Target, a DUF1311 domain-containing protein from Paraburkholderia: MIRHTRFLYLLALLPVFSIAKTVYSGEFDYHYFKSPEAYFSGRTAAEVARMCNSGEHASNDDLAQCSHLKFNKTSRRLESNLKAVRMKNASVDKSLRASGNPQASPFFEKAQSAWEAYRDNECYSETYAMGGAAEREIFFWECMASITDSRVKELDQLLTN

Starting design, a 63-residue minibinder: MTIPEIIEKIADPQEKRRAEVLFKQVQSVAANGSMSKEQGELMLAILKKLFERILKNQEDDAQ

The predicted pose of the binder on its target:
Amino acid sequence: MIRHTRFLYLLALLPVFSIAKTVYSGEFDYHYFKSPEAYFSGRTAAEVARMCNSGEHASNDDLAQCSHLKFNKTSRRLESNLKAVRMKNASVDKSLRASGNPQASPFFEKAQSAWEAYRDNECYSETYAMGGAAEREIFFWECMASITDSRVKELDQLLTN
Amino acid sequence: MTIPEIIEKIADPQEKRRAEVLFKQVQSVAANGSMSKEQGELMLAILKKLFERILKNQEDDAQ
Repeated sequence: MIRHTRFLYLLALLPVFSIAKTVYSGEFDYHYFKSPEAYFSGRTAAEVARMCNSGEHASNDDLAQCSHLKFNKTSRRLESNLKAVRMKNASVDKSLRASGNPQASPFFEKAQSAWEAYRDNECYSETYAMGGAAEREIFFWECMASITDSRVKELDQLLTN
Repeated sequence: MTIPEIIEKIADPQEKRRAEVLFKQVQSVAANGSMSKEQGELMLAILKKLFERILKNQEDDAQ
């Protein structure tokens, strides 16, 4: 009884303690990751830019937030392009309805939603394959930024004609 | 292409430097035996895939 009870309590405490203490040591939800604005709040924009551009004296947390900031910038570009495509689709949908044809907008929204799920899961899969490497959050945000940038460019090509 | 060859083709100096820093860090972790050989090889393959996408995005900007 006593040996089994002590062994069970020790095993139960280790996993709970680890999960409760760090967001970045196991599975994580990137929506709870500290924003770059909050993380860098004591720094000027010039200090942040210098650190992010050179990488010198930057911690892994600093570099992860540099990549997170890059993702946020690319996400703002994506939102702008999505607004433009949605406006174009609304105009096209009016003509499609008048001729009795299927609408473009519902399928664009399904495609965009599926793309977002693809991006998030691809980046989680590749990041978790790195195991407990301290660099995995840097990689996660670079993955998110680069896949989002690919989508921005795809929509840019559509909109520039 | 090898990872160093891909990094050489990144035109933006800041992107190139960030890629170099990340490559050195991942390379160090993969080499120090803190993980299996298979995991280290997978990490480098995943990193190569990331850098190939960055280069592709650069090429798409040039159009």

The site was a largely helical surface where the target's hydrophobic M130, I138 and F139 lay among the acidic E122, E126, E135 and E142. Binder helix 2 reached from this patch to target N53, S54 and K70, while helix 3 ran from target M130 toward S146 and K153. All structures and outcomes described here were predicted by computation, and none was tested experimentally.

With R17V, in helix 2, predicted binding improved greatly over the starting design. The arginine had hydrogen-bonded to the backbone of target S54 and formed a salt bridge with E56, whereas valine only grazed target N53, S54, G55 and L63. Binder R18 now rested against target L63, and binder Q14 gained contacts with target C52 and N53, so removing the arginine may have let its neighbours settle better. This variant became the current lead.

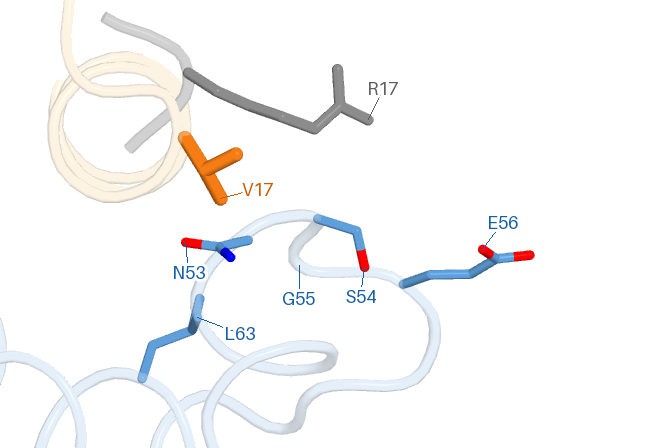
R17V near target N53, S54, G55, E56 and L63, with the old side chain gray, the new one orange and target residues blue. The close-ups each come from a single predicted structure, whose polar contacts are dashed; a bond that most other predictions lack is treated as absent in the text.

In the model, Q14L+E15Q appeared to leave the binder far worse at binding than the current lead. In helix 2, L14 reached target C66 but gave up the hydrogen bond to N53, and Q15 lost the salt bridge to target K70. Either polar loss could have been responsible.

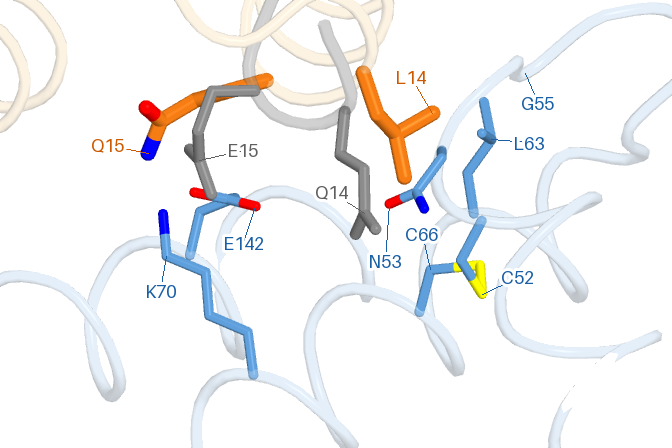
Q14L+E15Q beside target C52, N53, C66, K70 and E142.

Q14V+I54G was predicted to compromise binding. V14 still touched target N53, but lost the hydrogen bond to it and the contact with C52. Binder I54 had only skimmed the target, though glycine there might have loosened helix 3. The two effects could not be separated.

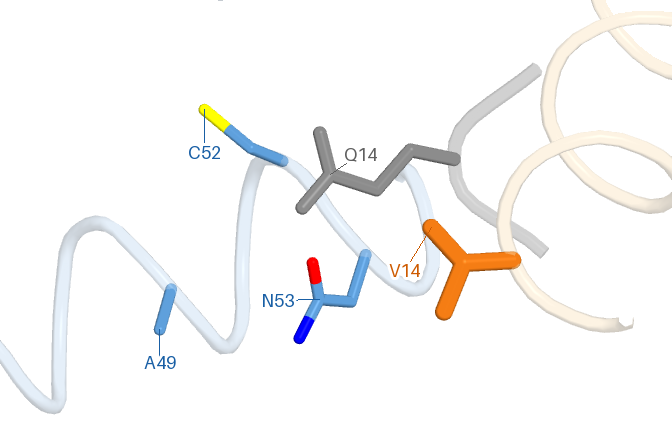
Q14V with target A49, C52 and N53.

For the D60K variant, computed affinity held steady, and the change was not kept. Near the end of helix 3, both side chains lay against target K153. Tolerance of a reversed charge suggested that this contact depended little on electrostatics.

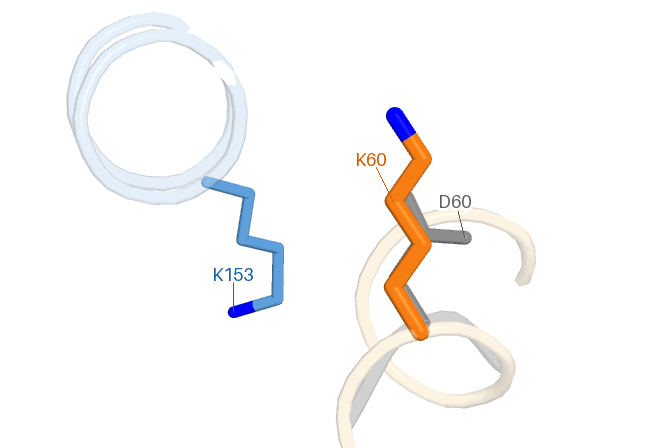
D60K next to target K153.

Q25H+L50Y fell far short of the current lead in the predictions. In helix 2, H25 left target A133 and E135 for N60 and L63. In helix 3, Y50 kept leucine's contacts with target F139 and E142, adding C143 and a hydrogen bond to E126. The binder shifted, however, and its Q14 and E15 lost packing contacts, perhaps because the new rings did not fit the original arrangement.

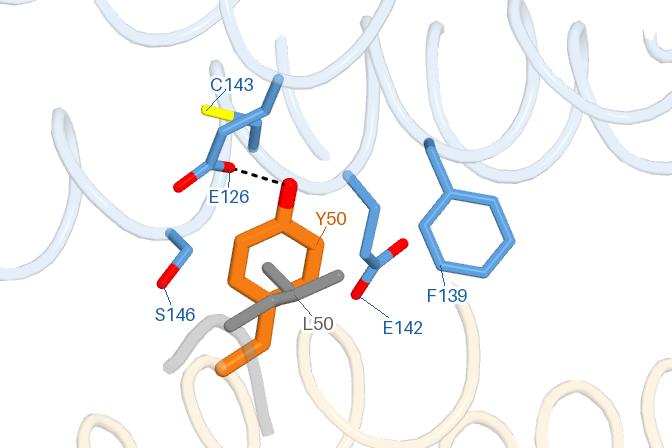
L50Y among target E126, F139, E142, C143 and S146.

As a result of Q25Y+A30I, modelled affinity increased, and both changes entered the current lead. Like the glutamine, Y25 lay against target A133 and E135, but it also hydrogen-bonded to the backbone of M130. Position 30, further along helix 2, made no lasting target contact before or after. The contacts pointed toward the tyrosine, though an indirect contribution from I30 remained possible.

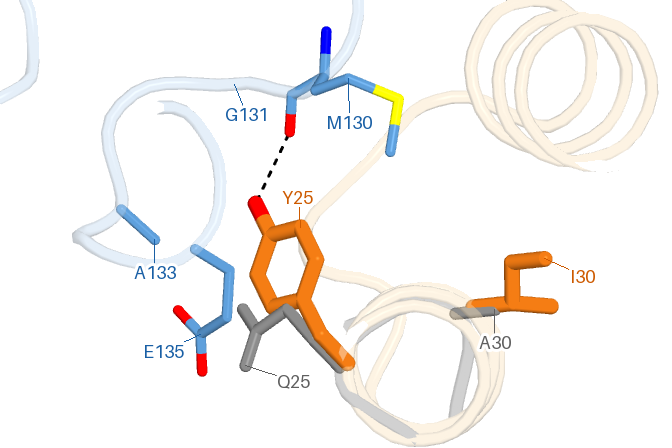
Q25Y+A30I with target M130, G131, A133 and E135.

With I46K, predicted binding weakened sharply. This helix 3 isoleucine had leaned on target E126 and F139. Lysine touched target M130 and F139 without forming a salt bridge to E126, and the binder moved. A charge seemed poorly suited to this hydrophobic spot, even with an acid nearby.

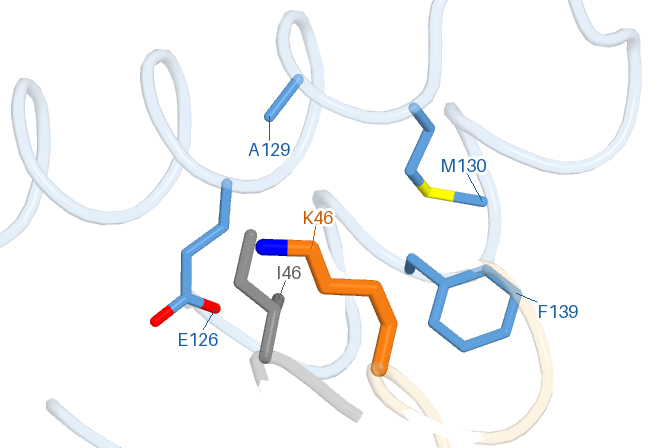
I46K beside target E126, A129, M130 and F139.

R18L+R53H appeared to leave the modelled binder much worse at binding. In helix 2, R18 had lain along target L63, C66 and I138, hydrogen-bonded to S67 and paired with E142. In helix 3, R53 had hydrogen-bonded to target S146 and touched I147. The variant could not be placed reliably, so its contacts were unknown, but probably at least one arginine mattered.

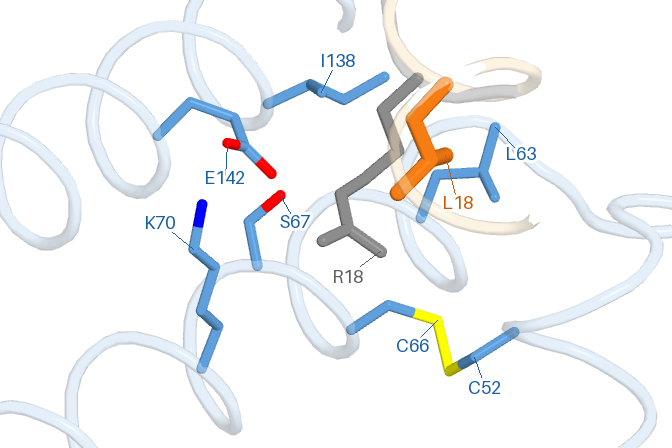
R18L laid onto the earlier design's pose, near target L63, C66, S67, I138 and E142.

L22D was expected to compromise binding severely. The helix 2 leucine had nestled against target E135, I138 and F139. Aspartate lost that packing and put a negative charge near target E142, apparently trading a hydrophobic fit for repulsion.

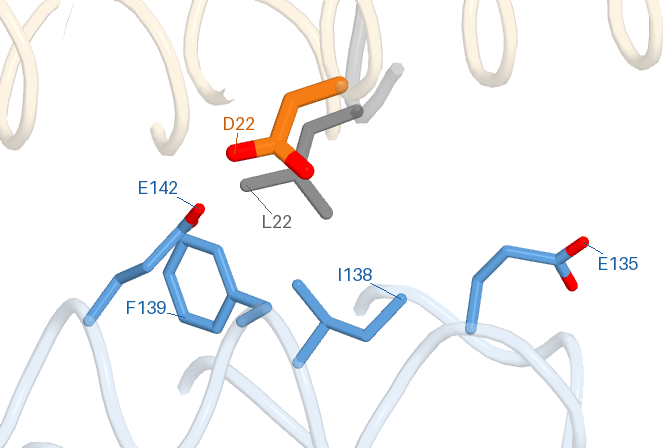
L22D among target E135, I138, F139 and E142.

For Y25D+I46V, predicted affinity declined. D25 exchanged the hydrogen bond to the target's M130 backbone for one to the E135 backbone, but sat close to that glutamate's negative charge. V46 retained target E126 and F139 and added M130. Repulsion at position 25 was a plausible cause, although the smaller valine could also have contributed.

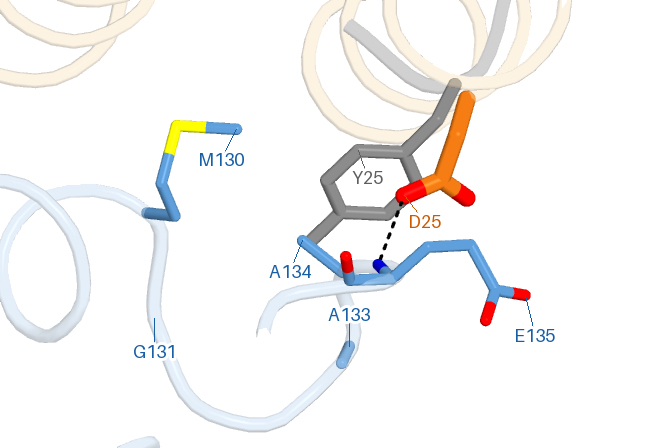
Y25D with target M130, G131, A133, A134 and E135.

Assessed alone, L50Y underperformed the current lead by a wide computed margin. Tyrosine kept target F139 and E142 as partners, reached S146 and hydrogen-bonded to E142. These contacts did not explain the loss, though the ring may have been too bulky or polar for leucine's place. The result suggested that L50Y could account for much of the earlier Q25H+L50Y decline.

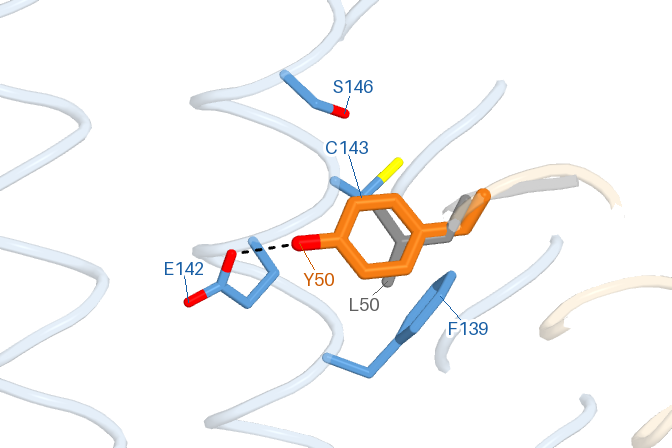
L50Y beside target F139, E142, C143 and S146.

Following Q14G, predicted affinity increased, and the glycine joined the current lead. Glutamine had pressed against target C52 and N53, which glycine hardly reached, and binder R18 also lost some packing. No new contact explained the gain; possibly a side chain here hindered the fit of helix 2.

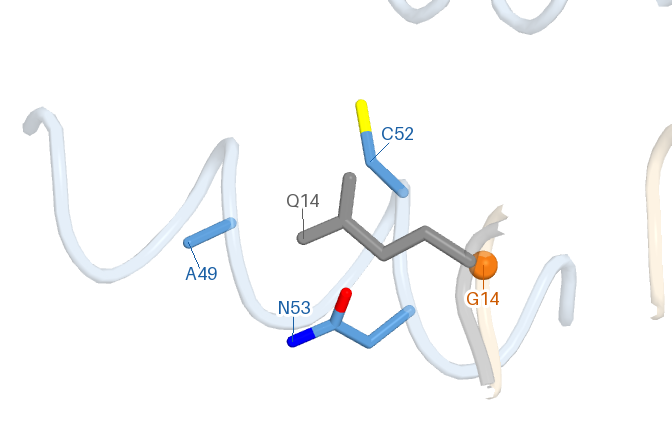
Q14G near target A49, C52 and N53.

With G14I+D61A, modelled binding weakened. Isoleucine restored packing against target C52 and N53, while binder E15 and V21 lost theirs against target K70 and L63, respectively. At the end of helix 3, A61 gave up a salt bridge to target K153, although it also removed a like charge near D149. Either change might have carried the cost.

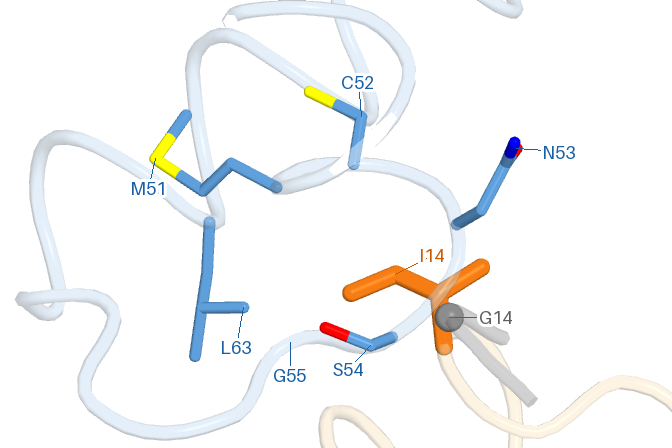
G14I with target M51, C52, N53, S54, G55 and L63.

In the model, G14V by itself also left the binder worse at binding. Valine met target C52, N53 and S54, but binder E15 and V21 lost the same packing as with isoleucine. This supported the idea that bulk at position 14 bought local contacts at the expense of the rest of the helix.

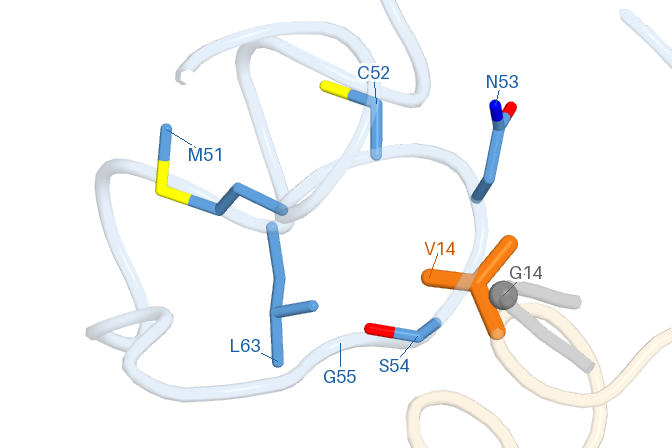
G14V with target M51, C52, N53, S54, G55 and L63.

V21I was predicted to leave binding essentially untouched and was not carried forward. Both residues rested on target L63 from helix 2, and the extra carbon found no new partner.

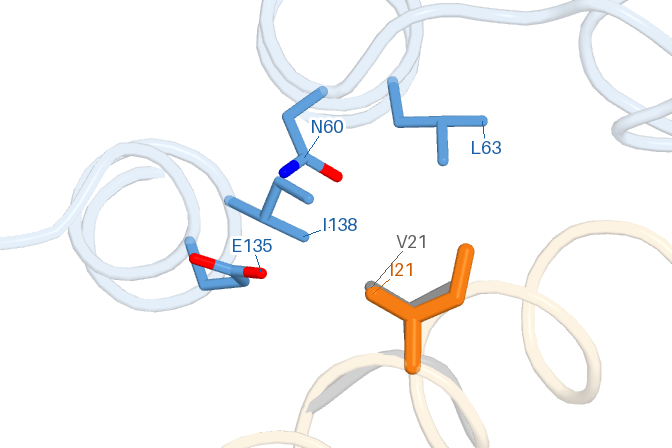
V21I near target N60, L63, E135 and I138.

For the Y25K variant, computed affinity held steady, so tyrosine stayed. Lysine kept the contacts with target A133 and E135 but lost those with M130, including the hydrogen bond. Neither that bond nor an aromatic ring therefore seemed essential, at least when a long, positive side chain lay beside the target's glutamate.

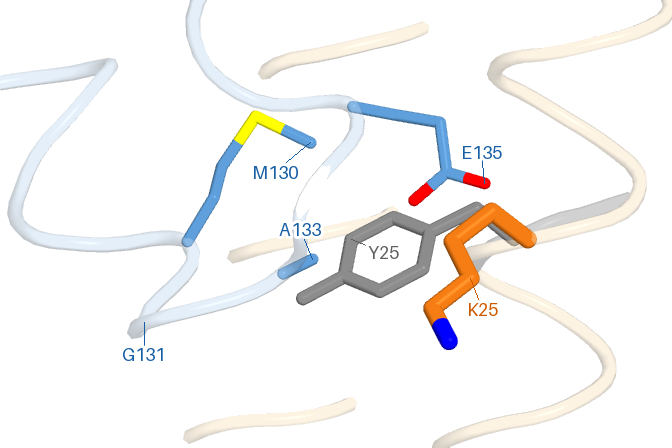
Y25K beside target M130, G131, A133 and E135.

M35V+D60E performed like the current lead in the predictions and was set aside. Binder position 35, in a loop, had no stable target contact with either residue, and E60 touched target K153 as aspartate had. A new backbone hydrogen bond between binder G14 and target N53 brought no evident benefit.

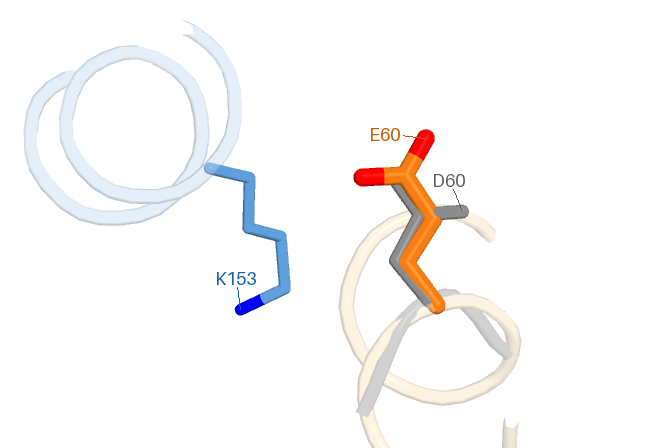
D60E next to target K153.

After V17M, predicted affinity held, and valine was retained. Methionine packed against target S54, G55 and L63, where valine had made only glancing contact with the target. Since a long side chain was tolerated, the earlier gain from R17V probably owed more to removing arginine's charged group than to reducing size.

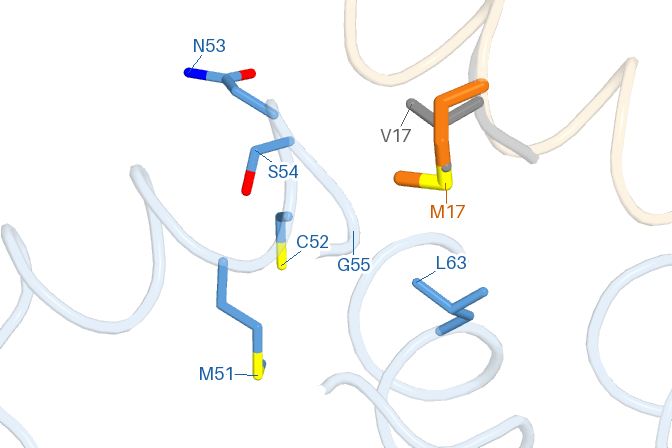
V17M among target C52, N53, S54, G55 and L63.

With Y25W+D60Q, modelled binding stayed level, and neither change was adopted. Tryptophan covered target M130, A133 and E135 and reached R136, but lacked tyrosine's hydrogen bond. Q60 remained against target K153, while binder N57 lost its hydrogen bond to target D149. Both changed positions again appeared to accept varied side chains.

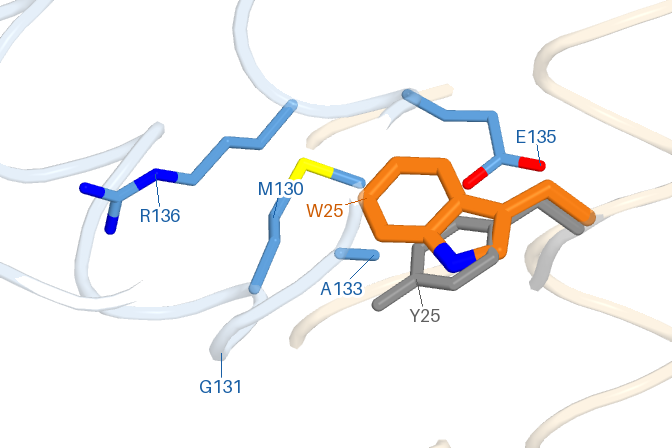
Y25W with target M130, G131, A133, E135 and R136.

The best design overall carried Q14G+R17V+Q25Y+A30I and was predicted to bind far better than the start: MTIPEIIEKIADPGEKVRAEVLFKYVQSVIANGSMSKEQGELMLAILKKLFERILKNQEDDAQ

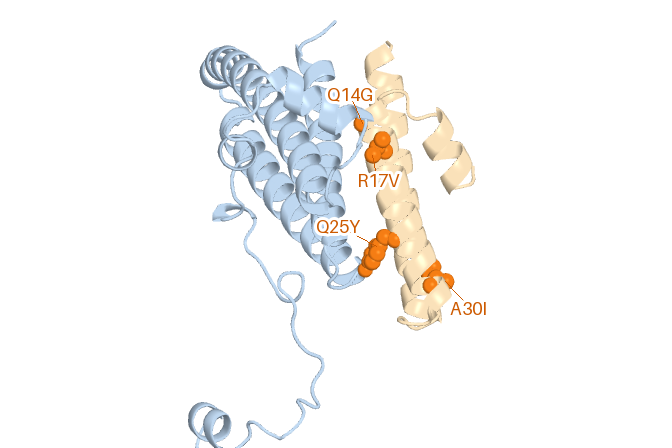
The final complex, with the target pale blue, the binder pale orange and side chains that differ from the start as orange spheres.

Against this target, the predictions favored a hydrophobic centre of moderately sized side chains: binder L22, I46, L47 and L50 around target F139, with binder M43 on target M130. Aspartate at 22, lysine at 46 and tyrosine at 50 were each very costly. Around that centre, the best design paired binder E15 with target K70, binder R18 with target E142, and binder K49 with target E122 and E126. Binder R53 and N57 hydrogen-bonded around target S146, and binder D61 met target K153. Variants replacing E15, R18, R53 or D61 all fared worse, although none isolated a single one.

Facing target C52 to G55, the predictions favored glycine at binder position 14 and an uncharged, nonpolar residue such as valine or methionine at 17. Position 25 accepted tyrosine, tryptophan or lysine, while aspartate looked doubtful, and position 60 showed little preference. The features to avoid were charge or a bulky polar ring in the hydrophobic centre, branched side chains at 14 and arginine at 17, even where they offered extra contacts.